A helical minibinder against a Bacteroidota acetyltransferase

The target was an acetyltransferase from Bacteroidota, possibly a single domain of a larger protein. Its site spread over loops, strands and short helices, and mixed aromatic and aliphatic side chains with charged ones.

Target sequence: MNPKVKWPVHFTSKVLAPENIKKGILCDPGDNFNNYIQANNGIIFGSNIELGPGVSIISSNHKNDNLRKHTKGKSITIGNNVWIGANSTVLPEVSIGNNVIIGANSLVNKDIPSNSVAVGNPCKVIKQKEPYTEDLSAIIFNKKLPKKFYDF

Starting design: DEIEEQALKQVDKMIDYIEFIYEIYKENNKDKPLEALKEMLSILKEAIEKFNKTKTKSAFNDLDEKYRKVRRKLLKVKLGEDIDDFFDF

Predicted structure:
Amino acid sequence: MNPKVKWPVHFTSKVLAPENIKKGILCDPGDNFNNYIQANNGIIFGSNIELGPGVSIISSNHKNDNLRKHTKGKSITIGNNVWIGANSTVLPEVSIGNNVIIGANSLVNKDIPSNSVAVGNPCKVIKQKEPYTEDLSAIIFNKKLPKKFYDF
Amino acid sequence: DEIEEQALKQVDKMIDYIEFIYEIYKENNKDKPLEALKEMLSILKEAIEKFNKTKTKSAFNDLDEKYRKVRRKLLKVKLGEDIDDFFDF
Repeated sequence: MNPKVKWPVHFTSKVLAPENIKKGILCDPGDNFNNYIQANNGIIFGSNIELGPGVSIISSNHKNDNLRKHTKGKSITIGNNVWIGANSTVLPEVSIGNNVIIGANSLVNKDIPSNSVAVGNPCKVIKQKEPYTEDLSAIIFNKKLPKKFYDF
Repeated sequence: DEIEEQALKQVDKMIDYIEFIYEIYKENNKDKPLEALKEMLSILKEAIEKFNKTKTKSAFNDLDEKYRKVRRKLLKVKLGEDIDDFFDF
């Protein structure tokens, strides 16, 4: 169970160190089944984020000389309008831009630029996305949200 | 039952989310996805009503299945692409 998380998390998912997560609206990390969200070094999400089932986002590794400790490093950042396909893993210190689709079963070990479709292990950009003409997150972000969407 | 309570909260949040998106598209004269959003709401509301009426494991499993299917349909509305053509789920 995920007792300190202020947003709905699927009962099969785990969110570790949720206090180190910053996120926008329409973003509830772990709300799909079998997500593993480890925010020891911080994870910064934008708005309008979808994590497929089985996605892992891992912000730190174990230290080689003490497997009970984690490395220090910069936060993972994920921009606006990002979908990460089923069973993909995002590794420490990765930055994913805006308007990105990560295909299923991908290992994201390098930064992914905005407006991209990327797949594979290791994950590589396979095509450019056209910038969407309407930014749902921007439309929603500029409106006063109903109280029920606040985390509490 | 904490598992059932959490699942119901997730479905309720999904319904609220779809209603919010519906109103945004309606307010901005973006009519294209409105029928799909209405269908998604109907699917989830019917599944919740069935579970609340019967309280069976079968009705809970049906609710969970419907929730996952609606998530996939909603993703297509949000991203505007047929994800099934490119990716395994």

The binder, an 89-residue helical protein, met the site mainly through its first, third and fourth helices. Structures and binding outcomes alike were predicted in silico, not measured. Each step made substitutions in the working design, the best one so far, and was compared with it.

The first step combined K13S and E23D in the binder's first helix. K13 had lain against target P8 and formed a salt bridge with D28, whereas E23 had no lasting contact. The pair was predicted to be deleterious, and no reliable pose emerged. Serine cannot replace the salt bridge, and aspartate favors helices less than glutamate does, so either could have contributed.

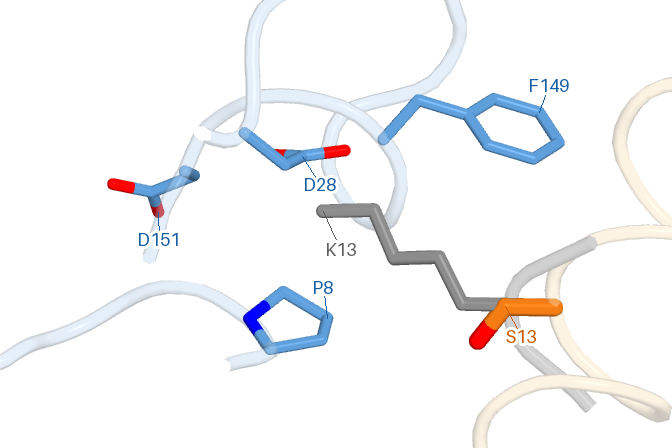
K13S near target P8, D28, F149 and D151, with the old side chain gray, the new one orange and target residues blue. Dashes in these pictures mark polar contacts in a single prediction; the text goes by what most predictions agree on, which may be fewer bonds.

Next came Q6K and F87A. Binder Q6 had hydrogen-bonded to the backbone of target V9, and F87, in the fourth helix, had rested on target W83 and I101. The predicted effect was neutral, and the working design was retained. K6 only grazed target F11, and A87 only grazed W83. New contacts elsewhere, including binder L79 against target N81, may have offset the losses.

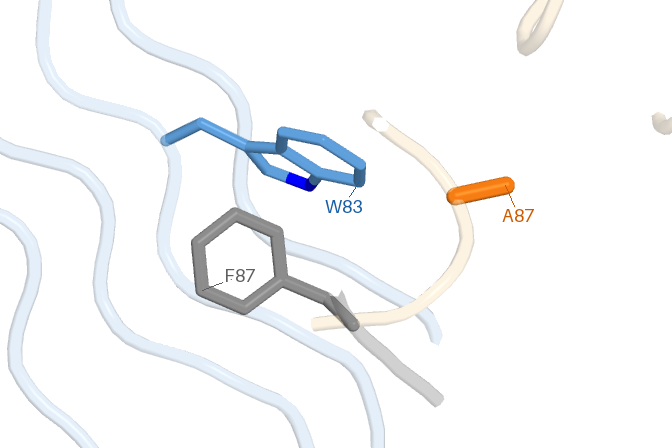
F87A beside target W83, with the old binder overlaid on the new pose.

Y17E replaced a first-helix tyrosine that had packed against target L26 and F149. This variant was predicted to bind more weakly and could not be placed with confidence. Glutamate probably suited the position poorly because it removed a broad nonpolar surface and put a negative charge near target D28.

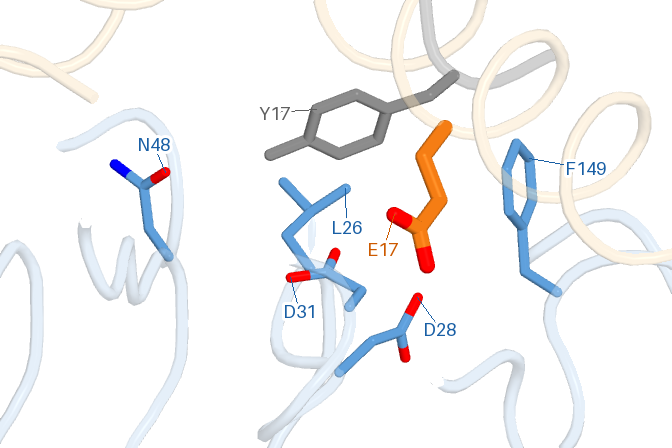
Y17E overlaid on the earlier pose, near target L26, D28, D31 and F149.

The following step paired Y17H, at that same contact with L26 and F149, with R68K in the third helix, where arginine had leaned on target F33. Weaker binding was again predicted, with no dependable pose. Histidine is smaller and more polar than tyrosine and may have covered the patch less well, although its effect could not be separated from that of R68K.

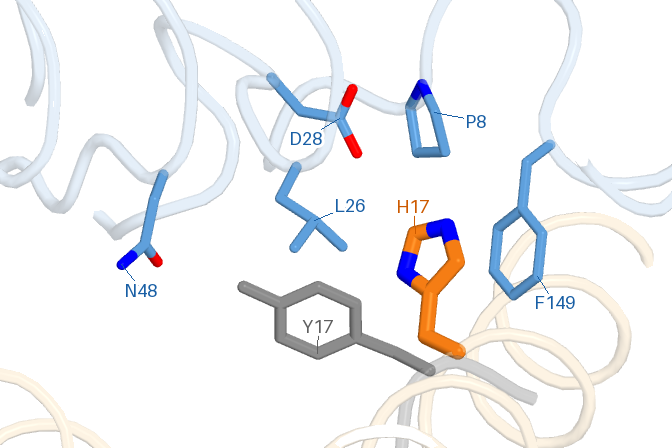
Y17H overlaid on the earlier pose, near target L26, D28 and F149.

R71K altered a third-helix arginine that had packed on target D31 and N32, hydrogen-bonded to the D31 backbone and formed salt bridges with D31 and E50. The substitution was predicted to be strongly beneficial and entered the working design. Lysine gave up the backbone hydrogen bond but kept the salt bridges and also packed against E50, while binder K13 gained a salt bridge with target D151. A compact ammonium group may have fitted between the carboxylates more easily than a broad guanidinium.

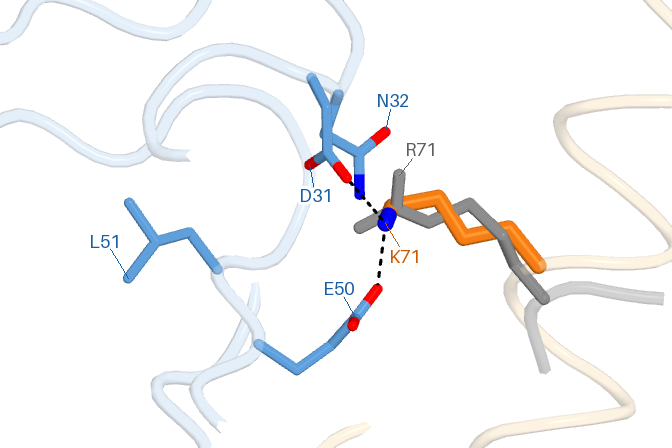
R71K among target D31, N32, E50 and L51.

F20Y and L75R were then made together. Binder F20 had contacted target L145, P146 and F149, and L75, in the third helix, had lain on target E50 and W83. Predicted binding was far weaker, and the pose was uncertain. Each substitution brought a polar group to a largely nonpolar contact, where shedding water could have been costly.

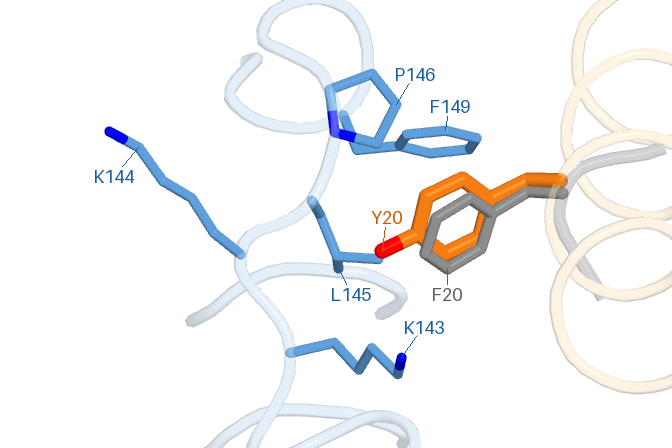
F20Y overlaid on the earlier pose, near target L145, P146 and F149.

Another step joined D16Q with Y67R. Binder D16 had touched target F149 and formed a salt bridge with K148, while Y67 had packed on target H10 and hydrogen-bonded to the D31 backbone. The combination was predicted to be deleterious. Q16 held K148 through a hydrogen bond instead, and R67 reached target P8 and paired with D31. The pose shifted, and binder Q10 lost its hold on H10 and D31, so the new contacts apparently did not repay those displaced.

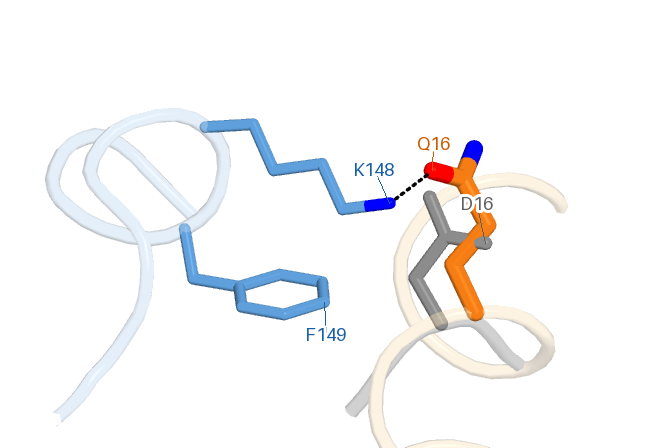
D16Q beside target K148 and F149, with the old binder overlaid on the new pose.

I3G and R68S shortened two binder side chains. I3, early in the first helix, had packed on target F11, and R68 by then only brushed target H10 and F33. The variant was predicted to bind much more weakly and had no trustworthy pose. Glycine offers F11 no side chain and tends to loosen a helix, but the serine may have shared responsibility.

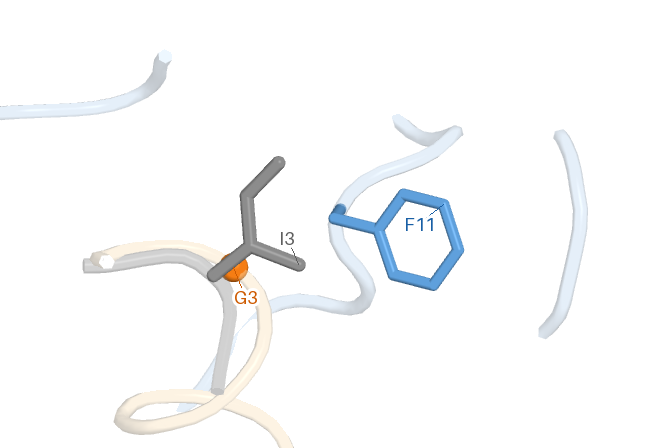
I3G overlaid on the earlier pose, beside target F11.

D64N exchanged acid for amide at a third-helix position that had hydrogen-bonded to target H10. The prediction was strongly deleterious, with no credible pose. Because the two side chains are almost the same size, the result suggested that the histidine favored a charged hydrogen-bond acceptor.

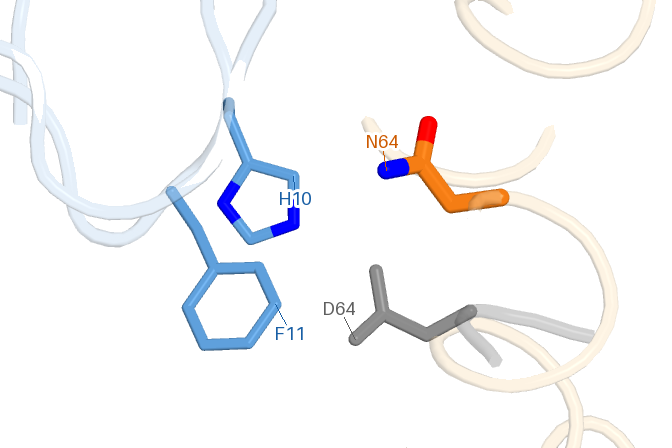
D64N overlaid on the earlier pose, beside target H10 and F11.

N28P fell at the end of the first helix, where asparagine had made only glancing contact with target I139. It was predicted to weaken binding. Proline made no steady contact, and although binder F20 gained target L26, binder K13 lost its salt bridge with target D28 and K71 its packing on D31. Proline, lacking a backbone hydrogen-bond donor, may have disturbed the helix and thereby these distant contacts.

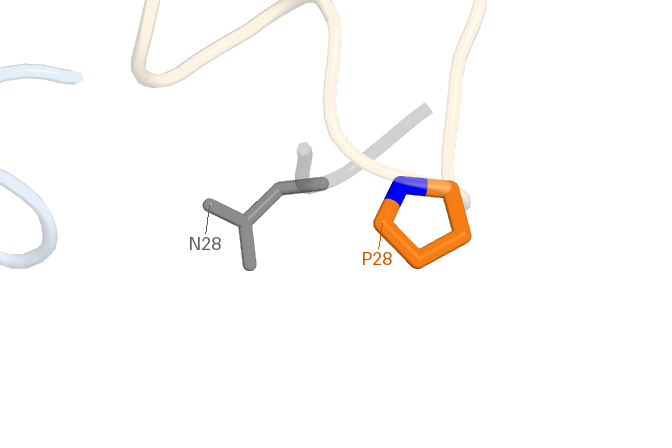
N28P, with the old binder overlaid on the new pose and no target residue close enough to draw.

K71E reversed the charge of the lysine that had bridged target D31 and E50. Far weaker binding was predicted, and the binder was not reliably placed. Repulsion by those two acidic residues was the likely cause.

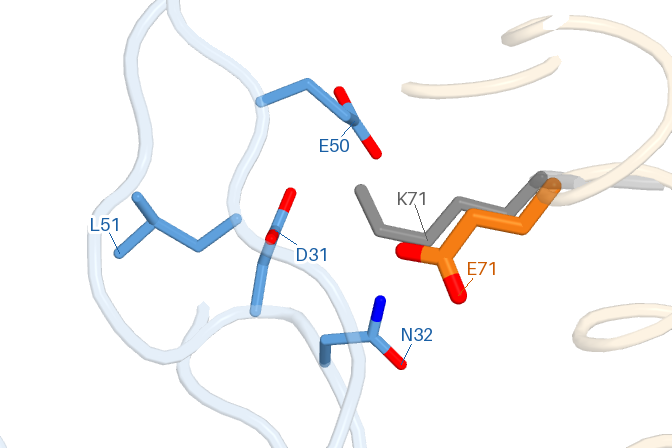
K71E overlaid on the earlier pose, among target D31, N32 and E50.

L79V changed a leucine, late in the third helix, that had packed on target W83. This was predicted to be highly deleterious and left the pose unresolved. Valine is also hydrophobic, but it is shorter and branches close to the backbone, so it may have fallen short of the indole ring or strained the helix.

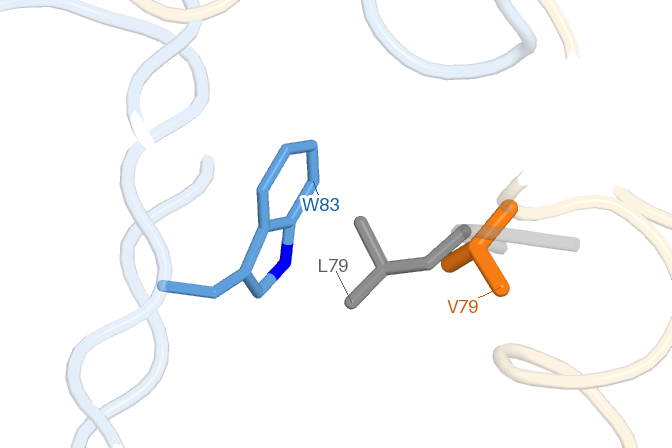
L79V overlaid on the earlier pose, beside target W83.

D64T and L75Y revisited the hydrogen bond to target H10 and the packing against target E50 and W83, respectively. Together they were predicted to bind far more weakly, without a convincing pose. Threonine, like asparagine, lacked the negative charge, and tyrosine may have been too bulky for the leucine's space. Their separate effects remained unknown.

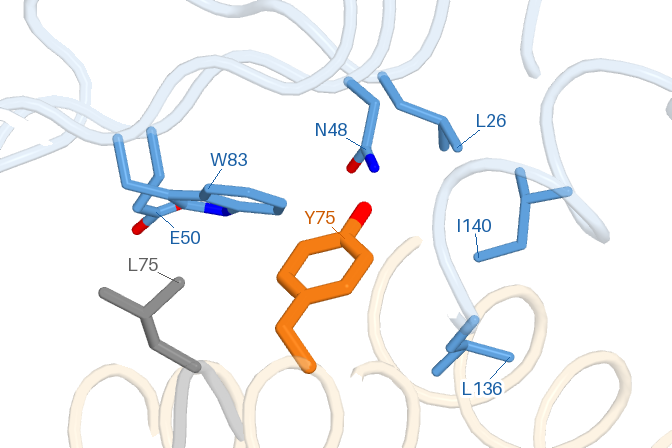
L75Y overlaid on the earlier pose, near target L26, N48, E50 and W83.

R68M and K78R both lay in the third helix. R68 had been in marginal contact with target H10 and F33, and K78 had hydrogen-bonded to target N48. The variant was predicted to bind more tightly and became the working design. M68 settled against target H10, N32 and F33. R78 kept N48, added hydrogen bonds to the backbones of target L26 and I49, formed a salt bridge with E50 and packed on L136. A flexible nonpolar chain plausibly suited the rings, and a guanidinium the cluster of acceptors, but neither substitution was tested alone.

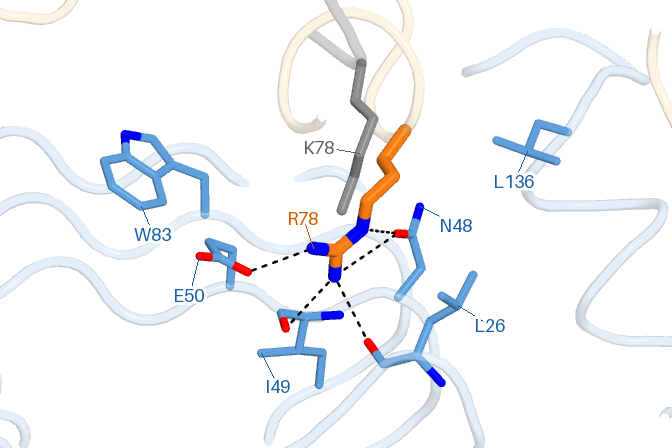
K78R among target L26, N48, I49, E50 and L136.

F20L and F89V followed. Binder F20 had rested on target L145 and F149, while F89, the last residue, had scarcely touched target A104. The pair was predicted to be beneficial and was carried forward. L20 kept its neighbors and added target I140, and V89 had no persistent contact. Binder I24 also gained packing on target K143, and L79 a backbone hydrogen bond to target Y132. The smaller, still nonpolar leucine may have let the helix seat better, though F89V could also have helped.

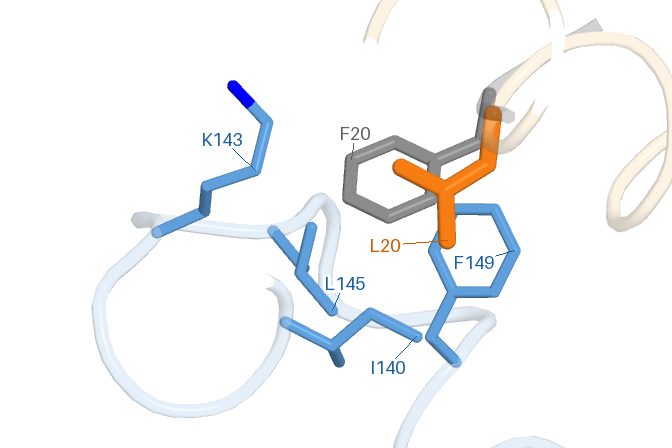
F20L among target I140, K143, L145 and F149.

L79F and F87M changed two binder residues that had packed on target W83, with L79 also touching N81 and hydrogen-bonding through the backbone to Y132. Predicted binding was essentially unchanged, and the working design stood. F79 spread across target N48, E50, N81, V82 and W83 without the bond to Y132, and M87 stayed on W83. Position 79 seemed to accept a larger hydrophobic group more readily than a shorter one.

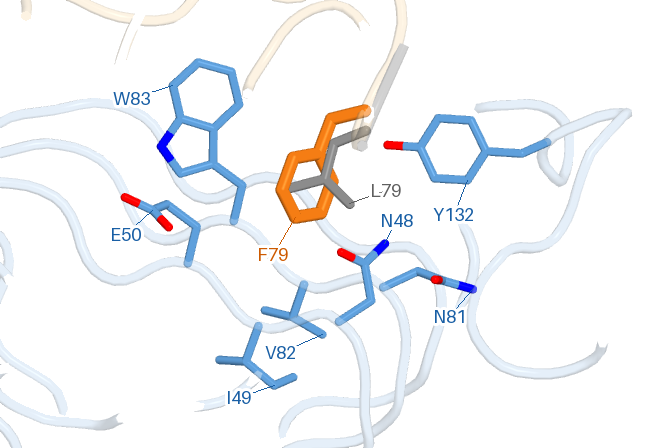
L79F among target N48, E50, N81, W83 and Y132.

N28F and K71I placed hydrophobic residues where binder N28 had lightly touched target E134 and K71 had paired with target D31 and E50. The predicted effect was severely deleterious, and no firm pose was found. Isoleucine would have left the carboxylates without their partner, consistent with K71E, although N28F may have added to the loss.

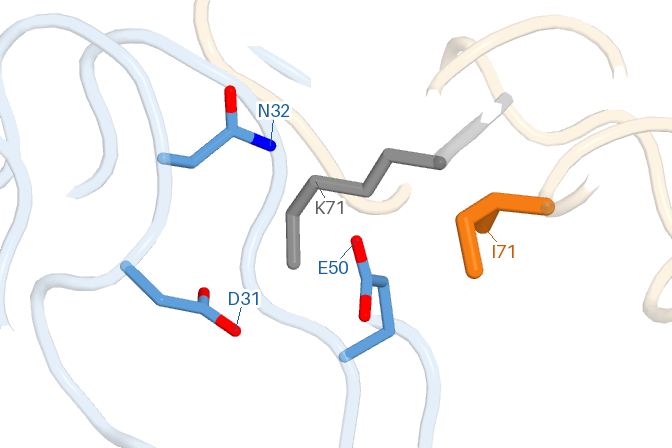
K71I overlaid on the earlier pose, among target D31, N32 and E50.

The best design overall carried F20L, R68M, K71K's parent position as lysine (R71K), K78R and F89V. It was predicted to bind far more tightly than the starting design, with a confidently modelled interface.

Final design: DEIEEQALKQVDKMIDYIELIYEIYKENNKDKPLEALKEMLSILKEAIEKFNKTKTKSAFNDLDEKYMKVKRKLLKVRLGEDIDDFFDV

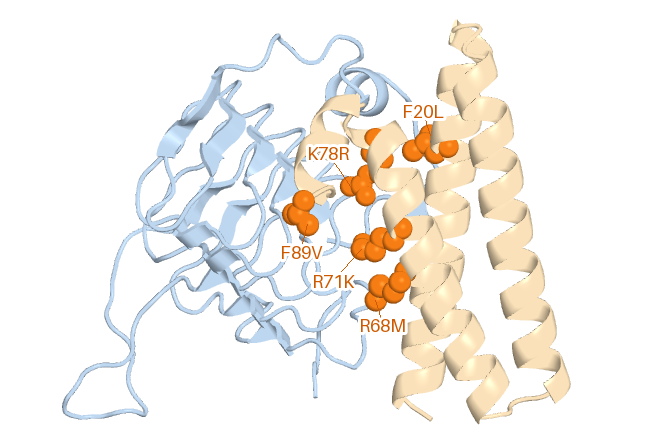
The final complex, with the target pale blue, the binder pale orange and side chains that differ from the start as orange spheres.

The predictions favored a binder that met the target's acidic center with precisely placed positive charge. The clearest preference was for lysine at binder position 71, between target D31 and E50, over arginine and especially glutamate. Arginine at 78, reaching E50 and nearby backbone groups, was favored together with methionine at 68, against target H10 and F33. Aspartate at 64 was preferred opposite H10, and the best design kept K13 facing target D28 and D151, and D16 facing target K148.

Around these polar contacts, the predictions favored nonpolar surfaces of suitable size: tyrosine at 17 on target L26 and F149, leucine at 20 against I140, L145 and F149, leucines at 75 and 79 on W83, and, less certainly, isoleucine at 3 on F11. Positions 6, 87 and 89 appeared more permissive. The changes to avoid were loss of charge at 64 or 71, an acid at 17, a short branched residue at 79 and proline at 28. Evidence from paired substitutions also argued against added polarity at 20 and added charge or bulk at 75.